Editing a minibinder against a Eubacteriales C-GCAxxG-C-C family protein

A glutamate on a target helix stood at the centre of this site, flanked by other acidic residues, a tryptophan and a glycine. The target was a C-GCAxxG-C-C family protein from Eubacteriales, possibly a single domain of it, and the binder was a helical minibinder of 63 residues. All structures and outcomes described here were computed, and none was measured in an experiment.

Target sequence: MELYEIVNRYHIGTNYSCAESILLGCEEYYHLHLPEQARKLFTLLGSGMQTGLSCCGALTAGTAILGLMTTGNGEWNSDNPDGPALVEELTNVFGQFETLWCDELRGLEIDGYEDPCYCVVETVAKKLQELLARCEEEIPHAE

Starting binder: QPSRFDDPEPVQRFLRKVFDRLLENGGPEDLTPLERLAVGRHRRRFPDNPAAQAVLREYGLAQ

Here is the predicted structure of the unmutated complex.
Amino acid sequence: MELYEIVNRYHIGTNYSCAESILLGCEEYYHLHLPEQARKLFTLLGSGMQTGLSCCGALTAGTAILGLMTTGNGEWNSDNPDGPALVEELTNVFGQFETLWCDELRGLEIDGYEDPCYCVVETVAKKLQELLARCEEEIPHAE
Amino acid sequence: QPSRFDDPEPVQRFLRKVFDRLLENGGPEDLTPLERLAVGRHRRRFPDNPAAQAVLREYGLAQ
């Protein structure tokens, strides 16, 4: 089972936002067991940070997951020297959509997707798994 | 590789869908600062695209 399949179950046909679906999919796939306080951080990221006009909530939630899973236990930014490159790679998947803004993504027509944001969230989930797999080559994970 | 916005009909459907949502609660004179920034992005994205410019004019959003 792939991360995007779990994320799709939380997103397609539900009331969860793109950001909440990324969180819930990652919590299940990676067995994160996040405290409720951490989960609350994701509630306002969806719908272009609630404005409908800002950055895609899948991108902002995906970035938060990258920070959570790749930042070391020491001092803040100094414990994630590879983080900027990971975020750049995650952001670069939006090149295929030619935008990363919520309102513009909602305006797309994408073959095979009734809602273009289903494609966007699925694409982010696939890339997120790829990036995290490269970081965890030395860390065991559940089958 | 071709952009999905190279063809006149797709770009017009895209912009109409976006602008219908943007102007749902008022006309061009009622745009918030954030909405004005969003319009600015579209103007800069399609400066030499006649089909896109026609939709901008249709919605009163052209410069």

That glutamate, target E104, met F14 from the binder's first helix and R41, H42 and R45 from its second. The binder's N-terminal loop lay along target Q96, F97 and E98, while binder L34 rested against target T51 and L53. Each trial was made from, and compared with, the best design so far, called the parent sequence.

Once R13→H and R41→W were introduced in trial 1, the predicted interaction weakened sharply. Binder R13 had formed a salt bridge with target E109, and binder R41 had paired with target D103 and E104 while leaning on W101. The variant could not be placed reliably, perhaps because both edits withdrew positive charge from an acidic surface.

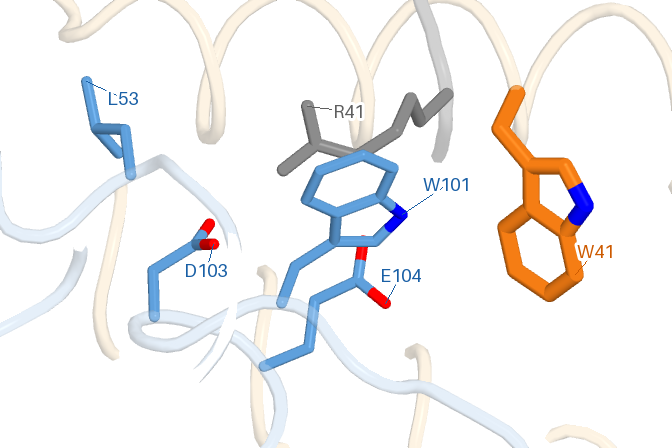
R41→W near target L53, W101, D103 and E104, with the old side chain gray, the new one orange and target residues blue. Here and below, any dashes link polar atoms that lie close in one sampled model; only those that persist from model to model count as bonds in the text.

Trial 2 combined R4→Y, L34→W and R41→W, and predicted affinity fell far below that of the parent sequence. Binder R4 had hydrogen-bonded to the backbone of target Q96 and F97. Bulky aromatics replaced interface residues in the loop and second helix together, leaving no dependable pose and no way to apportion blame.

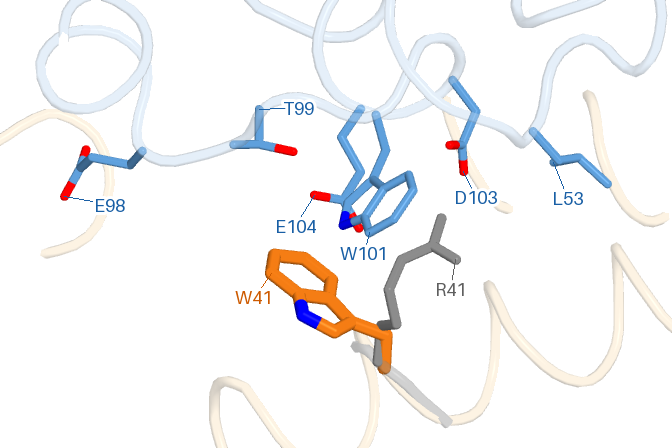
R41→W beside target E98, W101, D103 and E104.

In trial 3, V18→I rendered the modelled binder stickier toward the target. The valine, on the first helix, had only grazed target D103, E104 and G107, whereas isoleucine packed against D103 and E104, its extra carbon probably filling a gap. Binder H42 also gained a hydrogen bond to target D103, while binder R4 lost its bond to target F97. The edit was carried forward.

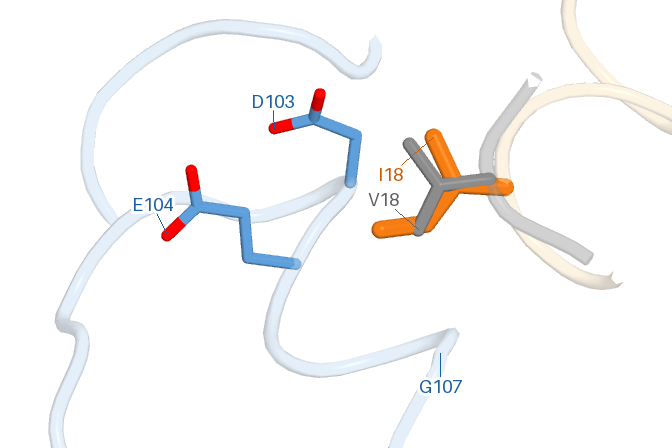
V18→I with target D103, E104 and G107.

When D30→Q was applied in trial 4, predicted binding went down. Neither side chain at this binder loop position made lasting contact with the target, so the contacts did not explain the loss.

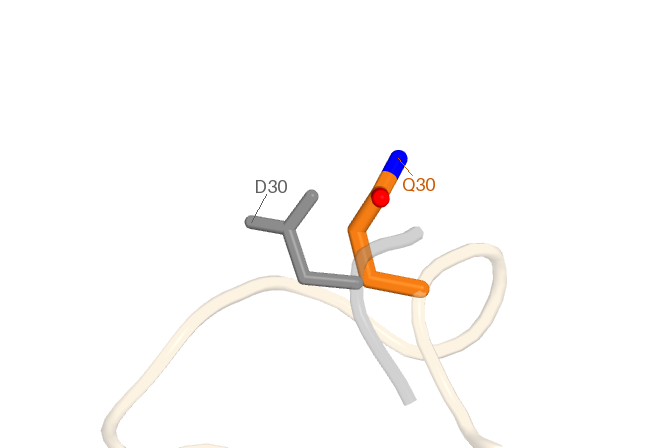
D30→Q, with no target residue close enough to draw.

With S3→L in trial 5, computed recognition of the target deteriorated severely. Binder S3 had hydrogen-bonded to target E98, and the variant had no trustworthy placement. Leucine has no hydroxyl to offer a carboxylate, which suggested that the serine helped anchor the N-terminal loop.

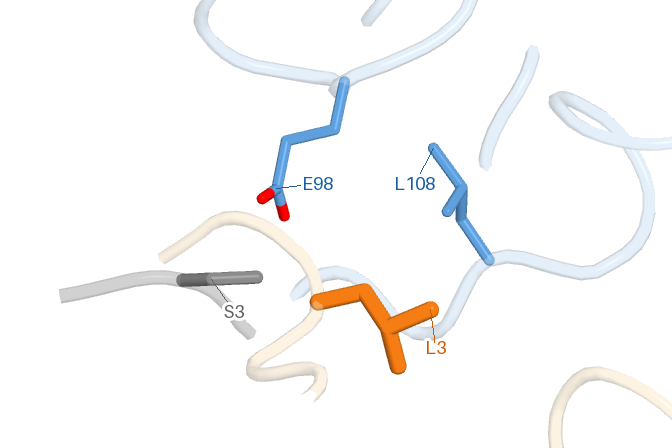
S3→L near target E98 and L108.

The S3→K and K17→Y variant of trial 6 looked, in prediction, like a much worse binder than the parent sequence. Binder K17, on the first helix, had lain across target G107 and bonded to the backbone of R106 and L108. Lysine's flexible, amine-tipped chain suits exposed carbonyls, but the loss of S3 alone might have accounted for the unsettled pose.

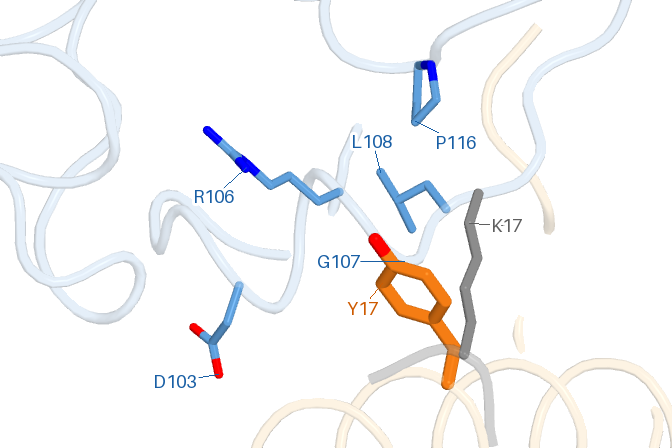
K17→Y beside target R106, G107, L108 and P116.

Once F14→D and R41→L were made in trial 7, the modelled interaction weakened greatly. Binder F14 had covered target E104, G107 and L108, where glycine leaves room for a flat ring. No clear binding mode emerged, plausibly because the edits put an acid near target E104 while removing one of its positive partners.

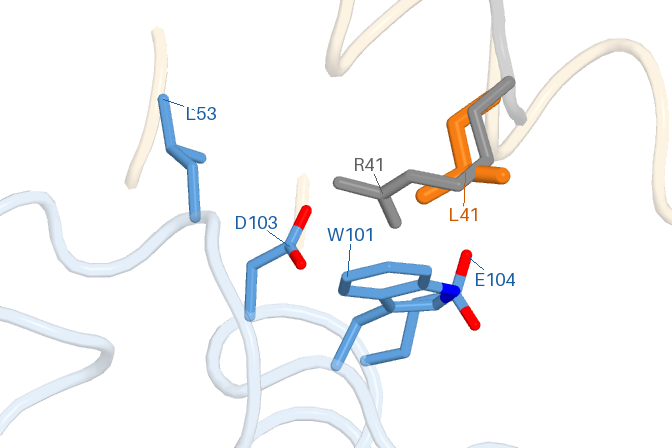
R41→L with target L53, W101, D103 and E104.

Trial 8 brought R13→W, R41→K and R45→I, and expected affinity was lowered substantially. Binder R45 had formed a salt bridge with target E104 and a hydrogen bond to the backbone of E98. Lysine preserved the charge at position 41, but the other replacements could not form salt bridges, and the binder's placement became uncertain.

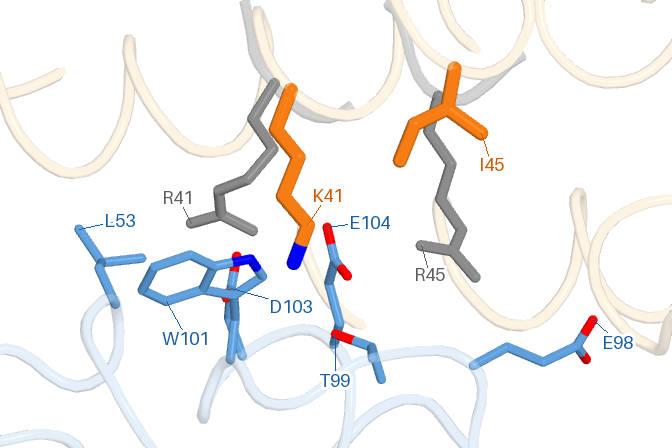
R41→K and R45→I near target E98, W101, D103 and E104.

In trial 9, F14→R and K17→M left the binder far less sticky in the prediction. The first helix gave up both the ring and the amine that had met the target around G107. Either loss could have mattered, and there was no reliable pose from which to read new contacts.

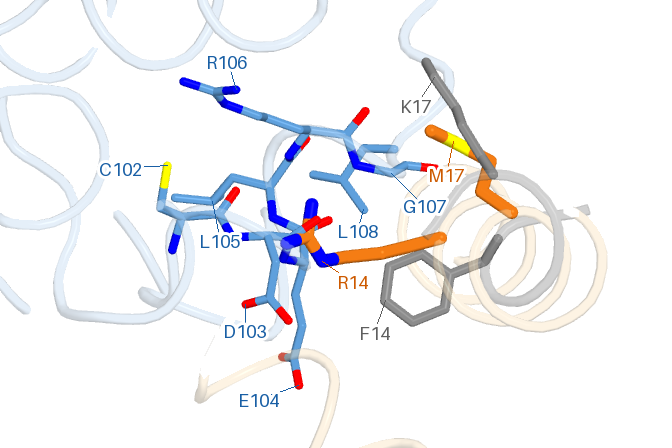
F14→R and K17→M along target residues C102 to L108.

When K17→I and L34→F were applied in trial 10, computed binding dropped steeply. Isoleucine could not reproduce the lysine's hydrogen bonds to the target backbone, and phenylalanine may have fitted poorly against target T51 and L53. Without a credible complex, both explanations remained tentative.

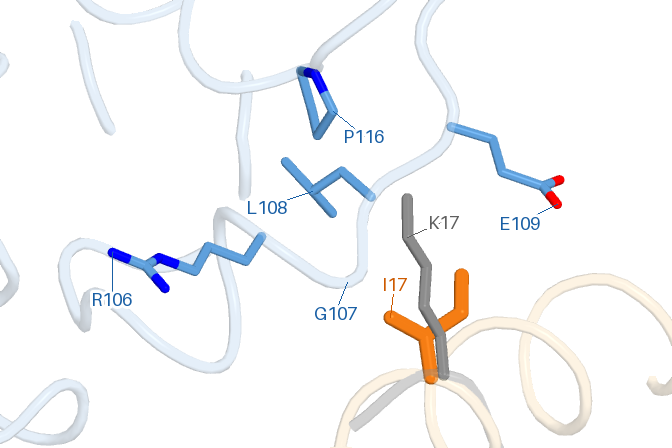
K17→I beside target R106, G107, L108 and E109.

After R4→Q in trial 11, predicted recognition continued essentially unaltered. Binder R4's hydrogen bonds with target Q96 and E98 disappeared, and glutamine merely brushed target L108 and E109, while binder F5 gained packing against L108. The arginine seemed replaceable, perhaps because that packing compensated. The parent sequence was retained.

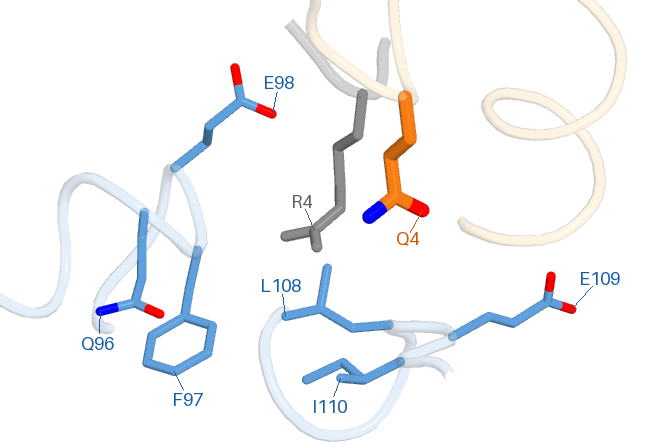
R4→Q with target Q96, F97, E98, L108 and E109.

The R21→W variant of trial 12 looked like a worse binder in the model. Binder R21, on the first helix, had rested against target R106, and tryptophan reached target G52, L53 and D103 as well. Binder E35, however, lost its packing on L53, so the broad ring may have gained its contacts at a neighbour's expense.

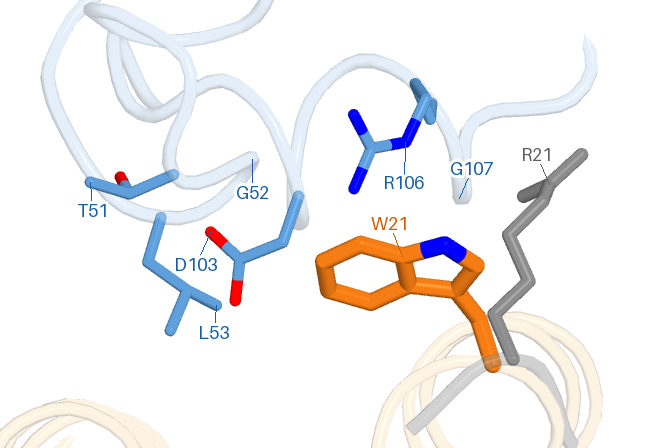
R21→W among target G52, L53, D103 and R106.

Once P10→E, F14→R and E35→K were introduced in trial 13, the predicted interaction became much weaker. Binder P10 had no persistent target contact, whereas F14 and E35 had both supplied packing. The variant found no convincing pose. Removal of the F14 ring was again a plausible cause, though it was not isolated.

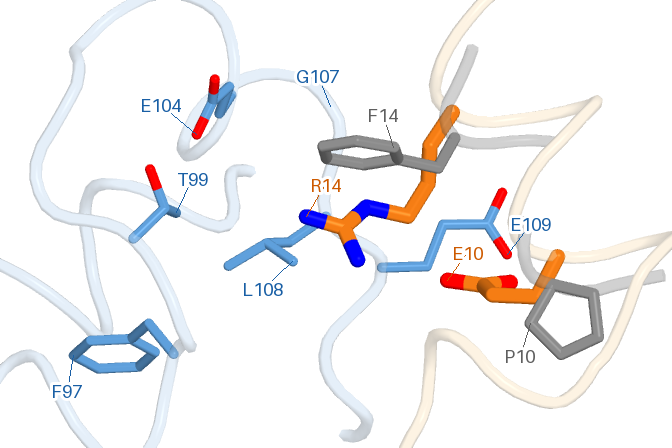
F14→R and P10→E near target E104, G107, L108 and E109.

Trial 14 paired S3→A with R21→H, and modelled affinity was greatly lowered. The arrangement of the complex was unclear, and histidine may have disturbed the contact with target R106. Alanine is small but lacks a hydroxyl, so the result was also consistent with a need for the bond to target E98.

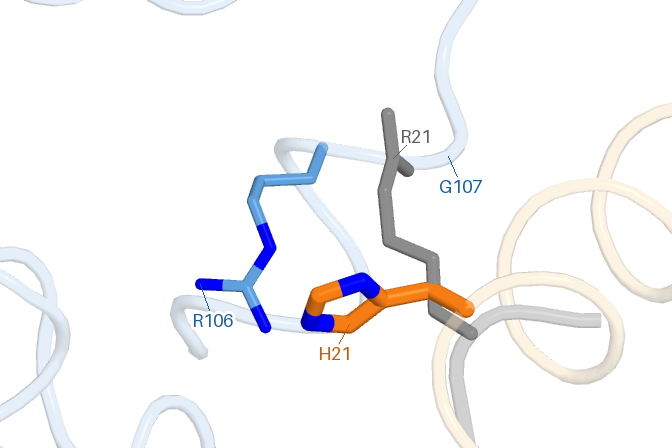
R21→H beside target R106 and G107.

In trial 15, S3→V made the modelled binder far less sticky. As with leucine, this edit alone removed the hydroxyl that had bonded to target E98 and left the binder without a well-defined position, strengthening the case for serine as an anchor.

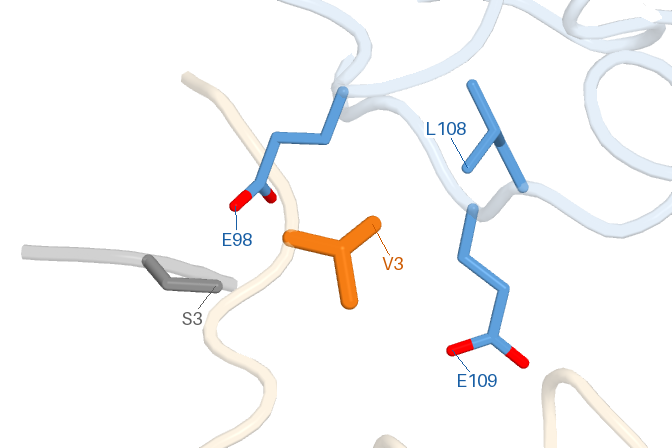
S3→V with target E98, L108 and E109.

When P8→D, E24→A and H42→L were applied in trial 16, predicted binding went up. Leucine kept position 42 packed against target E104 while giving up histidine's hydrogen bonds to D103 and E104, and binder R4 lost its bond to target Q96. Those bonds were apparently dispensable. Binder positions 8 and 24 had no regular target contact before or after, and the source of the gain was unclear. All three edits entered the parent sequence.

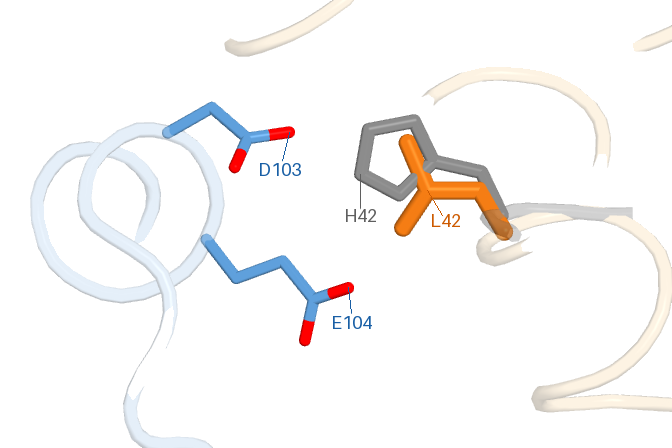
H42→L beside target D103 and E104.

With S3→P, R21→K and V39→L in trial 17, expected recognition deteriorated badly. Binder V39 had not engaged the target consistently, and lysine kept a positive charge at position 21, which had adjoined target R106. Proline, which removes the hydroxyl and constrains the backbone, was the likeliest reason that no firm pose appeared.

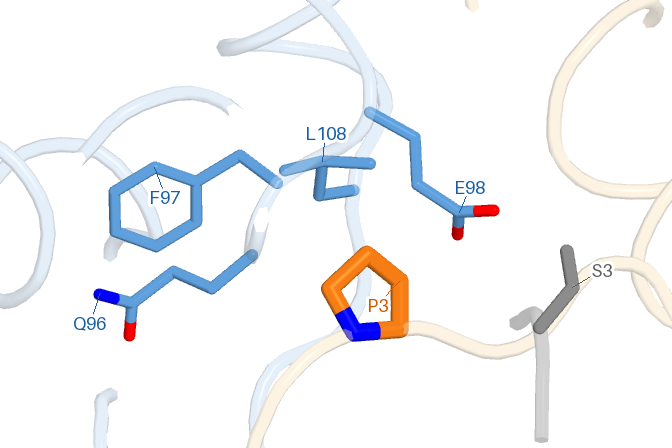
S3→P near target Q96, F97, E98 and L108.

The R4→Y and K17→Y variant of trial 18 was predicted to be a much worse binder. Binder Y4 packed against target F97, L108 and I110 in place of hydrogen bonds with E98 and E109. Binder Y17 lay on target R106 and G107 without the lysine's backbone bonds. Elsewhere binder L22 gained contact with target L53, but binder I18, R21 and E35 lost their packing on target D103, R106 and L53, respectively. The rings may have shifted the binder out of register.

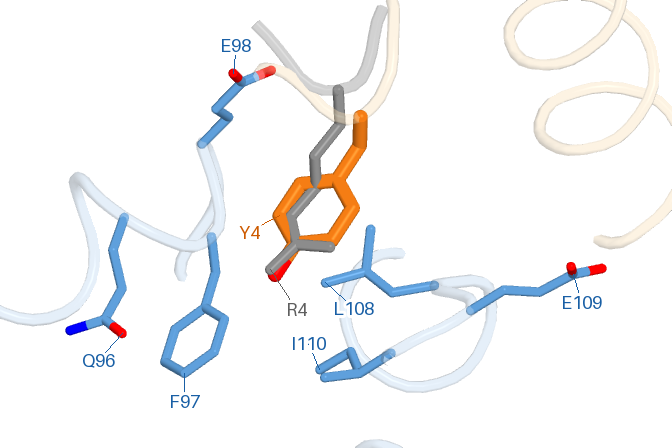
R4→Y with target F97, E98, L108, E109 and I110.

Once P10→I and Q53→R were introduced in trial 19, the computed interaction strengthened. These binder positions, on the first and third helices, made no sustained target contact in either form. Binder R4 exchanged its bond to the backbone of target E109 for bonds to the backbone of Q96 and F97 and a salt bridge with E98. The benefit was presumably indirect, perhaps through helix shape or overall charge, and both edits were kept.

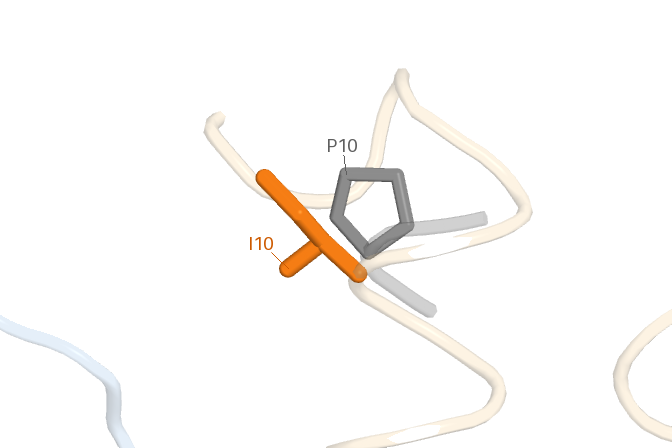
P10→I, with no target residue close enough to draw.

The trial 19 design was the best overall, with predicted binding far better than at the start and a confidently modelled interface. It carried P8→D, P10→I, V18→I, E24→A, H42→L and Q53→R.

Final binder: QPSRFDDDEIVQRFLRKIFDRLLANGGPEDLTPLERLAVGRLRRRFPDNPAARAVLREYGLAQ

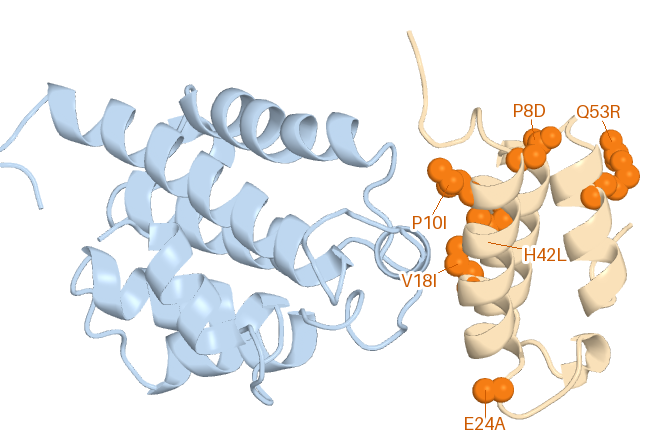
The final complex, with the target pale blue, the binder pale orange and side chains that differ from the start shown as orange spheres.

Against this target, the predictions favoured serine at binder position 3 to hydrogen-bond with target E98, and isoleucine at 18 to pack against target D103 and E104. Single edits supported both. They also favoured keeping binder F14 over target G107 and L108, binder K17 at the neighbouring target backbone, binder L34 against target T51 and L53, and arginines at 13, 41 and 45 facing target D103, E104 and E109, although these positions were only ever changed in combination. Binder position 4 tolerated glutamine, and 42 accepted leucine. The changes to avoid were loss of the S3 hydroxyl, removal of positive charge opposite the acidic patch, glutamine at 30, and new bulky aromatics at the interface, which fared worse in the predictions even when they touched more of the target.